# Fitting a nanobody to a Saccharopolyspora sugar kinase

The surface covered by this nanobody is built from short stretches of helix and their adjoining loops, where leucines and alanines lie among glutamates and an arginine. It belongs to a sugar (pentulose or hexulose) kinase from Saccharopolyspora, and the sequence shown may be just one domain of that protein. All structures and binding effects here are computed predictions, not measurements.

Target: MPRTFAETLSFVLRYQAESAEDVAARLRQLGLLGATAEWLEGVAAGAVFASDLEQRALAQVLRVPLEYFADPRTTALVDAVLVLTAALQQRNMQLVGPCRCGSVSAQDYLALYAALLLGSSVNS

Starting nanobody: EVQLVESGGGLVQAGGSLGLSCSASGLIFSDSSMGWYRQAPGKQREFVARIFRKGKTDYADTVKGRFTISRDNAKNTVYLQMNSLKPEDTAVYYCSSLDRSWNNYWGQGTLVTVSS

In silico complex, binder last:
Amino acid sequence: MPRTFAETLSFVLRYQAESAEDVAARLRQLGLLGATAEWLEGVAAGAVFASDLEQRALAQVLRVPLEYFADPRTTALVDAVLVLTAALQQRNMQLVGPCRCGSVSAQDYLALYAALLLGSSVNS
Amino acid sequence: EVQLVESGGGLVQAGGSLGLSCSASGLIFSDSSMGWYRQAPGKQREFVARIFRKGKTDYADTVKGRFTISRDNAKNTVYLQMNSLKPEDTAVYYCSSLDRSWNNYWGQGTLVTVSS
């Protein structure tokens, strides 16, 4: 079975080490009035459906492209960046993150992935 | 290693009752949100019931009033009491946990068959 929205959401939340409370608070700042930690946990567990509006807000707060949840190529790219970033942080290496302003695109992640690979090979 | 082990599945007549349990190990149970899901042959897995860390519960509309989820933090166990069973409740029932770090774990499932 292809990875579900809930599984993809859980993956990015885990690698970004975001608390349910912090994410829910940022979602409420975007106007999602019903966003609570329990709501977010329900969505991540596959018990609660997230609307298109809620999915867009989640993508914005988590700094991933909206296509991350639906397009297999974007999913694979973002996952690779998340895994590589975590591995480099464990080695206490300098990291470059996605832009903090506005929407983040798949192309932003492609550039980040390339930069992370270049940084890795320079250290060899 | 995290393990979730379901038990209590079996064959039951329509209108009957059955209790499932799920024993958890290798995790901090009190920090975990626990749930039950089911998958009938040829269908996608569907949500049945969830119990949050603080005891709040949530149910699928198709089981409200018939099923009850509960947890025992001292025994690291979550339960699903199923009453007034119908043939459409026939499925493999899966236990699930989600911890504060977003790790999601699944059991191997227990088969429930409701005959008419």

Residues are numbered sequentially along each chain, not by an antibody scheme. At the start, the binder's CDR3 lies against target residues that include Leu13, Arg14 and Glu41, while CDR2 meets Glu38, Glu41 and Ala45. In the binder's framework, Tyr37 hydrogen-bonds to the backbone of target Ala45, and Phe47 rests on target Ala47. This design is the first running best.

## 1. W102F

Trp102 in CDR3 nestles against target Leu13, Arg14, Ala20, Leu40, Glu41 and Ala44. Its side chain hydrogen-bonds to the backbone of target Glu18, and its own backbone to Arg14. The predicted interface for W102F is likely worse than that of the running best. The candidate has no reliable pose, but phenylalanine is smaller and lacks the indole NH, so it probably gives up both packing and a hydrogen bond.

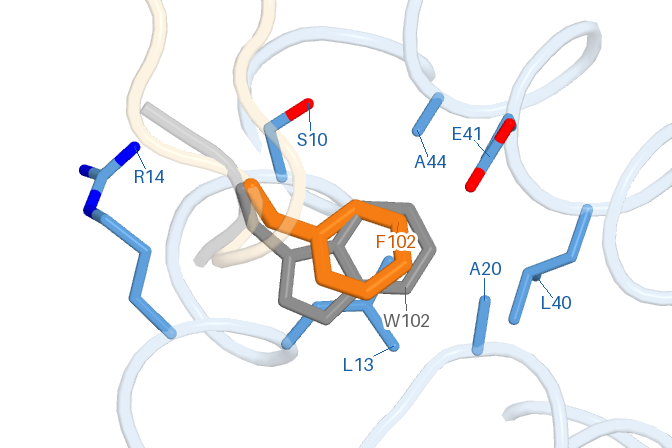
W102F, with the old side chain gray, the new one orange, and target residues including Leu13, Arg14 and Leu40 blue. Here and below, any dashes link polar atoms that lie close in one sampled model; only those that persist from model to model count as bonds in the text.

## 2. L98Y/W102I

Both replacements fall in CDR3, where Leu98 lies against target Glu41 and Trp102 reaches from target Leu13 to Ala44. The model suggests that L98Y/W102I leaves affinity lower than before. No dependable binding arrangement emerges. Isoleucine is hydrophobic but offers no broad, flat ring, although the bulkier tyrosine could also be responsible.

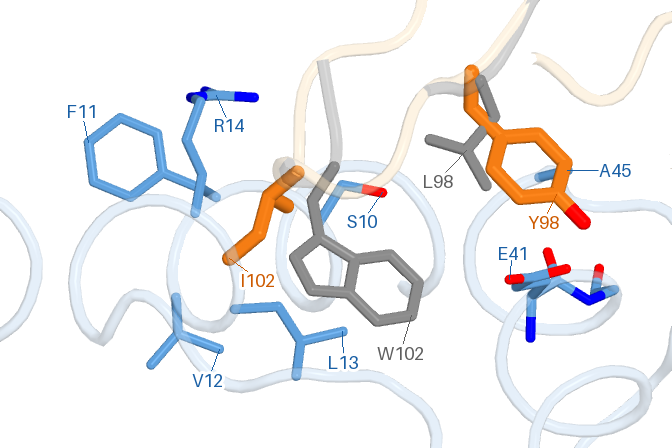
L98Y/W102I laid onto the earlier design's pose, near target Leu13, Arg14, Glu41 and Ala45.

## 3. S101Q/N103D

Binder Ser101 and Asn103 flank Trp102, and each only grazes target Arg14. Grafting S101Q/N103D onto the running best is predicted to loosen its grip. An aspartate near an arginine looks attractive on paper, but the pose is too uncertain to show a salt bridge or explain the loss.

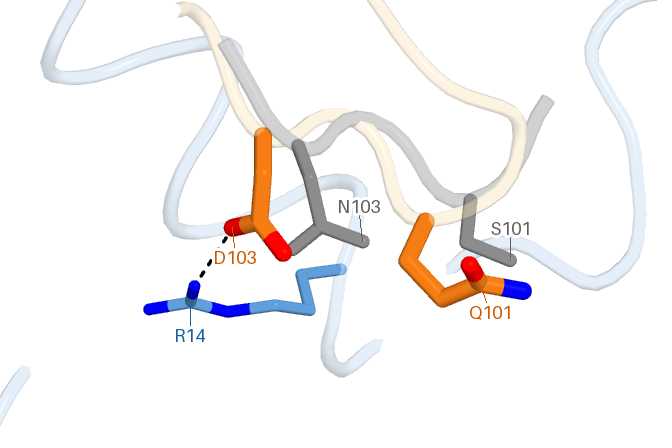
S101Q/N103D beside target Arg14.

## 4. L98M/W102Y

A flexible methionine replaces the leucine beside target Glu41, and tyrosine replaces the tryptophan that bonds to target Glu18. With L98M/W102Y, the modelled complex seems more loosely bound. Its contacts cannot be assigned with confidence. Tyrosine may reproduce neither the shape nor the hydrogen-bond geometry of indole, though its effect cannot be separated from that of methionine.

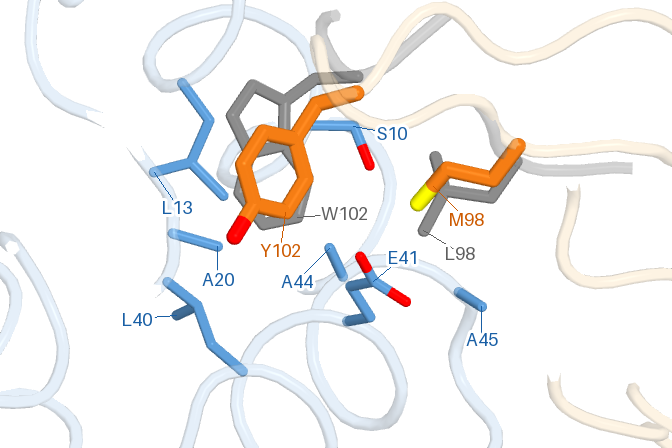
L98M/W102Y among target Leu13, Leu40, Glu41 and Ala44.

## 5. L98R/N104S

In CDR3, Leu98 contacts target Glu41, while Asn104 just brushes target Ala44. The computed interface after L98R/N104S is plausibly less stable. Arginine could in principle pair with the glutamate, but no trustworthy pose supports this. Leucine may suit the nonpolar stem of that side chain better, or the serine may be at fault.

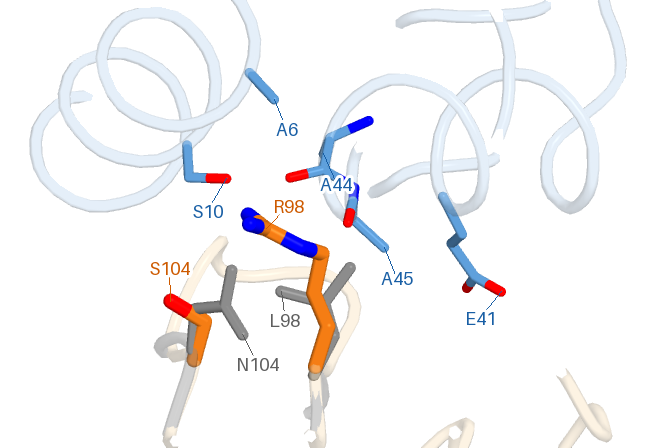
L98R/N104S laid onto the earlier design's pose, near target Ser10, Glu41 and Ala44.

## 6. T57I

Thr57 sits in CDR2 and makes no lasting contact with the target. The predicted interface for T57I is likely better than that of the running best. Isoleucine makes no steady contact either, but binder Phe52, already against target Glu38, now also covers Glu41 and Gly42. The benefit is probably indirect, perhaps a change in how the loop settles. T57I is carried forward.

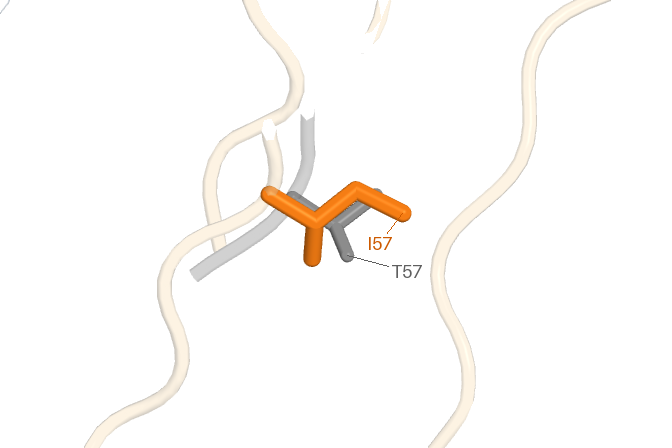
T57I, with no target residue close enough to be drawn.

## 7. K56N

Lys56 in CDR2 forms a salt bridge with target Glu38 in the starting design, but in the running best it simply leans against that residue. The model suggests that K56N leaves affinity far lower than before. The nanobody cannot be placed reliably, so the contacts offer no explanation. The amide may fit poorly beside the glutamate.

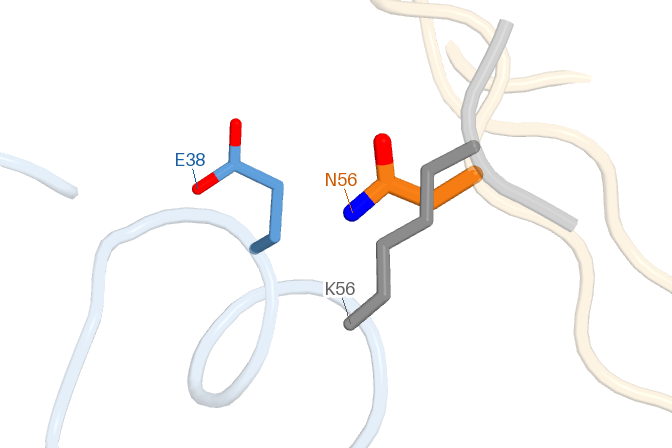
K56N beside target Glu38.

## 8. R53S

Arg53 in CDR2 forms a salt bridge with target Glu41. Grafting R53S onto the running best is expected to loosen its grip greatly. No convincing pose results. Serine has neither the charge nor the reach of arginine, so loss of the salt bridge is the likely cause.

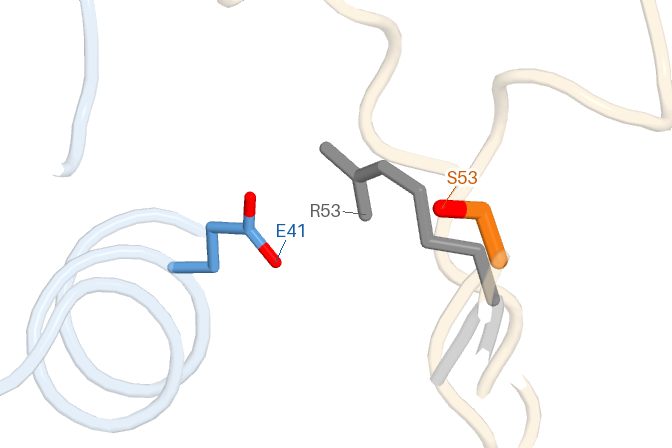
R53S beside target Glu41.

## 9. L98R/W102F

This candidate alters the leucine against target Glu41 together with the tryptophan against target Leu13 and Leu40. With L98R/W102F, the modelled complex seems much more loosely bound. Its geometry is uncertain. W102F is unfavorable alone in candidate 1 and probably contributes here, while the arginine's share is unknown.

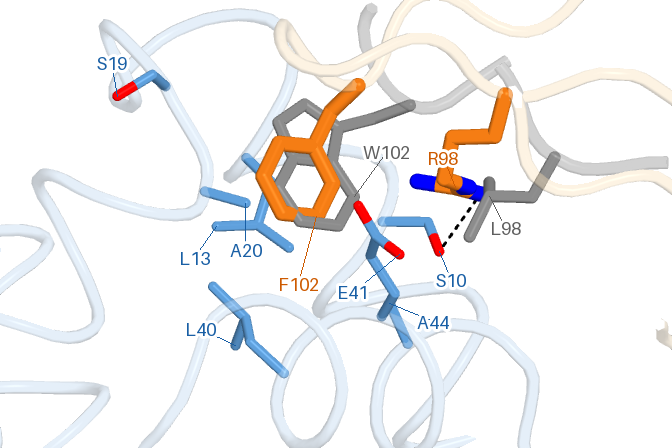
L98R/W102F among target Leu13, Ala20, Leu40 and Glu41.

## 10. K56S

Binder Lys56, resting against target Glu38, now becomes serine. The computed interface after K56S is plausibly more stable. Ser56 hydrogen-bonds to that glutamate, and binder Arg100 gains a salt bridge with target Glu21. Serine and asparagine both remove the positive charge, so charge alone cannot explain candidate 7. A compact hydroxyl probably meets the carboxylate in a way the amide cannot. K56S joins T57I in the running best.

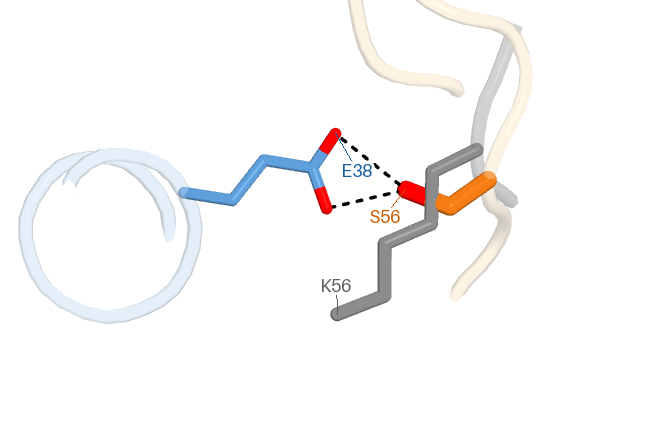
K56S beside target Glu38.

## 11. N103Y

Asn103 in CDR3 makes only glancing contact with target Arg14. The predicted interface for N103Y is likely worse than that of the running best. Tyrosine does lie against the arginine, but binder Arg100 loses its salt bridge to target Glu21, and Trp102 its hydrogen bond to target Glu18. Accommodating the ring may shift the loop, costing more than the new contact provides.

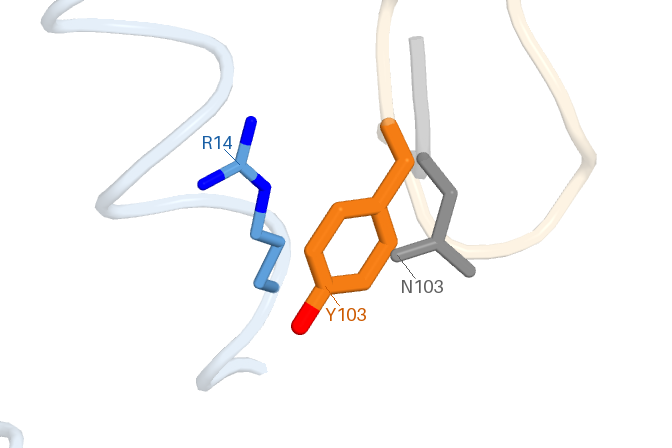
N103Y beside target Arg14.

## 12. D31E/D58L

Asp31 in CDR1 has no persistent target contact, and Asp58 in CDR2 only skims target Val48. The model suggests that D31E/D58L leaves affinity far higher than before. Glu31 still has no steady partner, Leu58 lightly touches target Ala47 and Val48, and binder Arg50 loses its packing against Ala47.

These contacts do not explain so large a gain. Removing a charge beside a nonpolar patch may help, but neither replacement is tested alone. Both are carried forward.

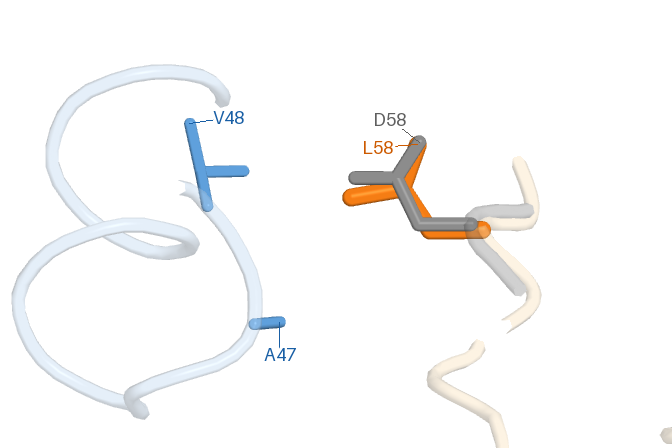
D58L beside target Ala47 and Val48.

## 13. W102K

Binder Trp102 retains its broad packing and its hydrogen bonds to target Arg14 and Glu18. Grafting W102K onto the running best is predicted to loosen its grip severely. No credible pose is found. A narrow, charged lysine is presumably a poor substitute for indole among the target's leucines and alanines.

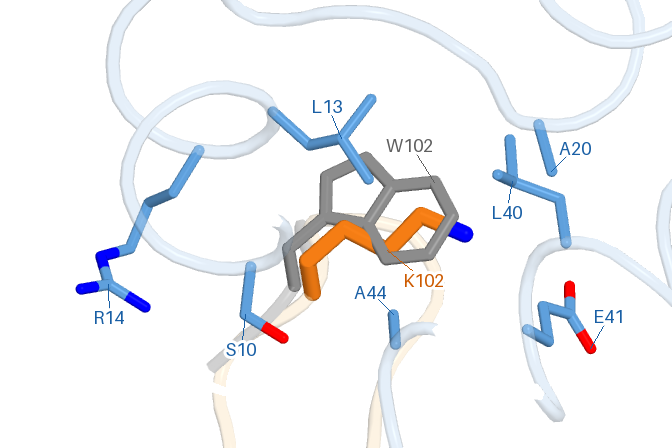
W102K laid onto the earlier design's pose, among target Leu13, Arg14, Ala20 and Leu40.

## 14. F52W

Phe52 in CDR2 lies across target Glu38, Glu41 and Gly42. With F52W, the modelled complex seems about as tightly bound. Tryptophan keeps that packing and adds hydrogen bonds to Glu41 and the backbone of Glu38, while binder Leu58 settles against target Ala47. The new bonds may only repay the cost of taking polar groups out of water. Phe52 stays.

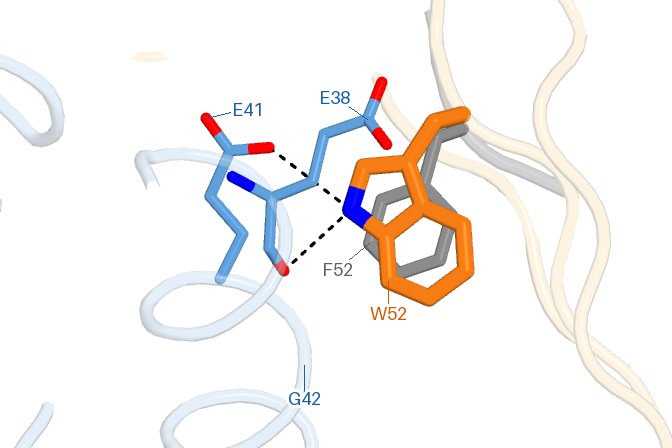
F52W with target Glu38, Glu41 and Gly42.

## 15. S101G

Ser101 in CDR3 is only marginally in contact with target Arg14. The computed interface after S101G is plausibly as stable as before. Glycine keeps the faint contact, and binder Leu58 rests against target Ala47. The serine hydroxyl appears to contribute little, and the running best is unchanged.

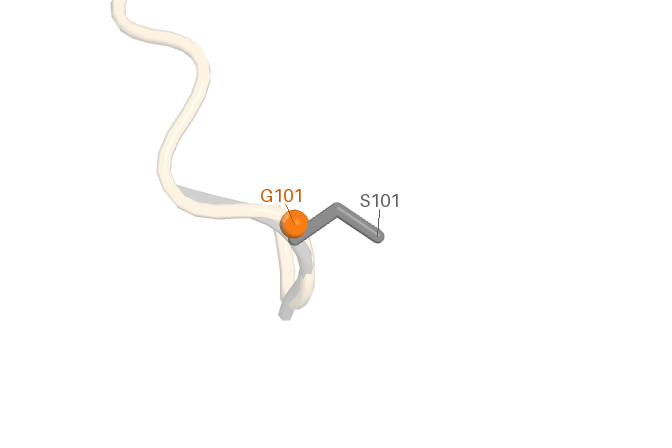
S101G, with no target residue near enough to be drawn.

## 16. F52K

Lysine replaces the binder ring that covers target Glu38, Glu41 and Gly42. The predicted interface for F52K is likely far worse than that of the running best. Lys52 hydrogen-bonds to the backbone of Glu38 but loses the ring's packing and forms no salt bridge. Binder Asn104 gains a hydrogen bond to target Ser10, whereas binder Ser56 and Trp102 lose theirs to target Glu38 and Glu18. Despite its glutamates, this patch seems to prefer a flat ring, which can lie close to the helix at the glycine.

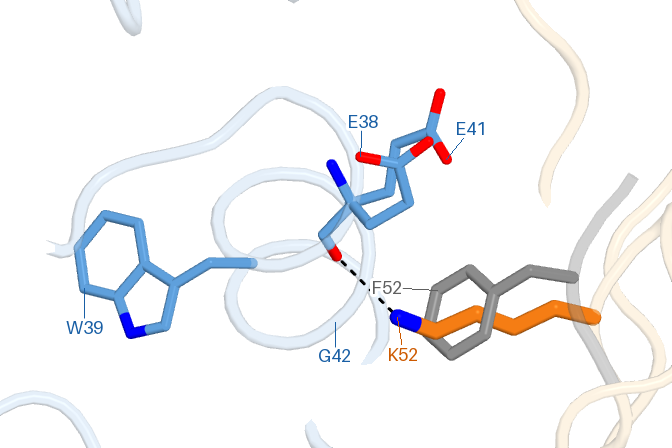
F52K with target Glu38, Trp39, Glu41 and Gly42.

## 17. S56T

Ser56 in CDR2 hydrogen-bonds to target Glu38. The model suggests that S56T leaves affinity about where it was. Threonine keeps the bond, supporting the idea that a short hydroxyl side chain suits this position and that an extra methyl is tolerated. Ser56 is retained.

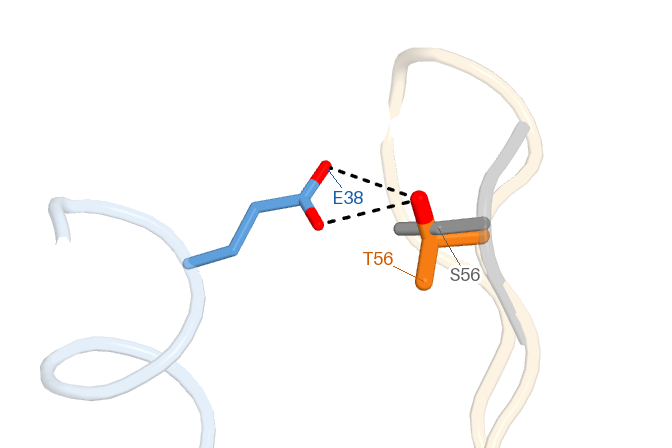
S56T beside target Glu38.

## What this target wants from a binder

The best design overall is candidate 12, which carries D31E/K56S/T57I/D58L and is predicted to bind far better than the starting nanobody, with a confidently modelled interface.

Final nanobody: EVQLVESGGGLVQAGGSLGLSCSASGLIFSESSMGWYRQAPGKQREFVARIFRKGSILYADTVKGRFTISRDNAKNTVYLQMNSLKPEDTAVYYCSSLDRSWNNYWGQGTLVTVSS

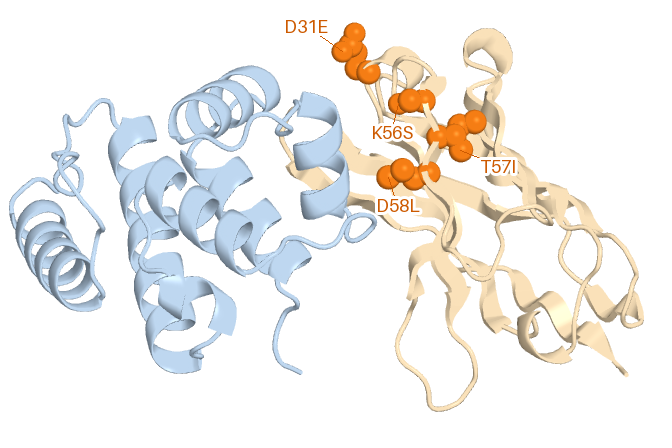
The whole final complex, with the target pale blue, the binder pale orange, and the side chains of D31E/K56S/T57I/D58L as orange spheres.

In the binder's CDR3, the predictions favor tryptophan at 102, combining broad packing with a hydrogen bond to the target backbone. Every candidate that replaces it fares worse. Leucine is the safest choice at 98, although it is never varied alone.

In CDR2, they favor an aromatic ring at 52, arginine at 53 to pair with target Glu41, and serine or threonine at 56 to bond with target Glu38. Binder Tyr37, Phe47 and Arg50 complete the interface at target Ala45 and Ala47, but are untested. Around these contacts, binder Ile57 and the Glu31/Leu58 pair are favored even though they hardly meet the target.

The predictions argue against lysine at 52 or 102, serine at 53, asparagine at 56 and tyrosine at 103. More generally, they give no support to adding positive charge merely because the surface carries glutamates, and they favor changes that preserve the aromatic packing at 52 and 102.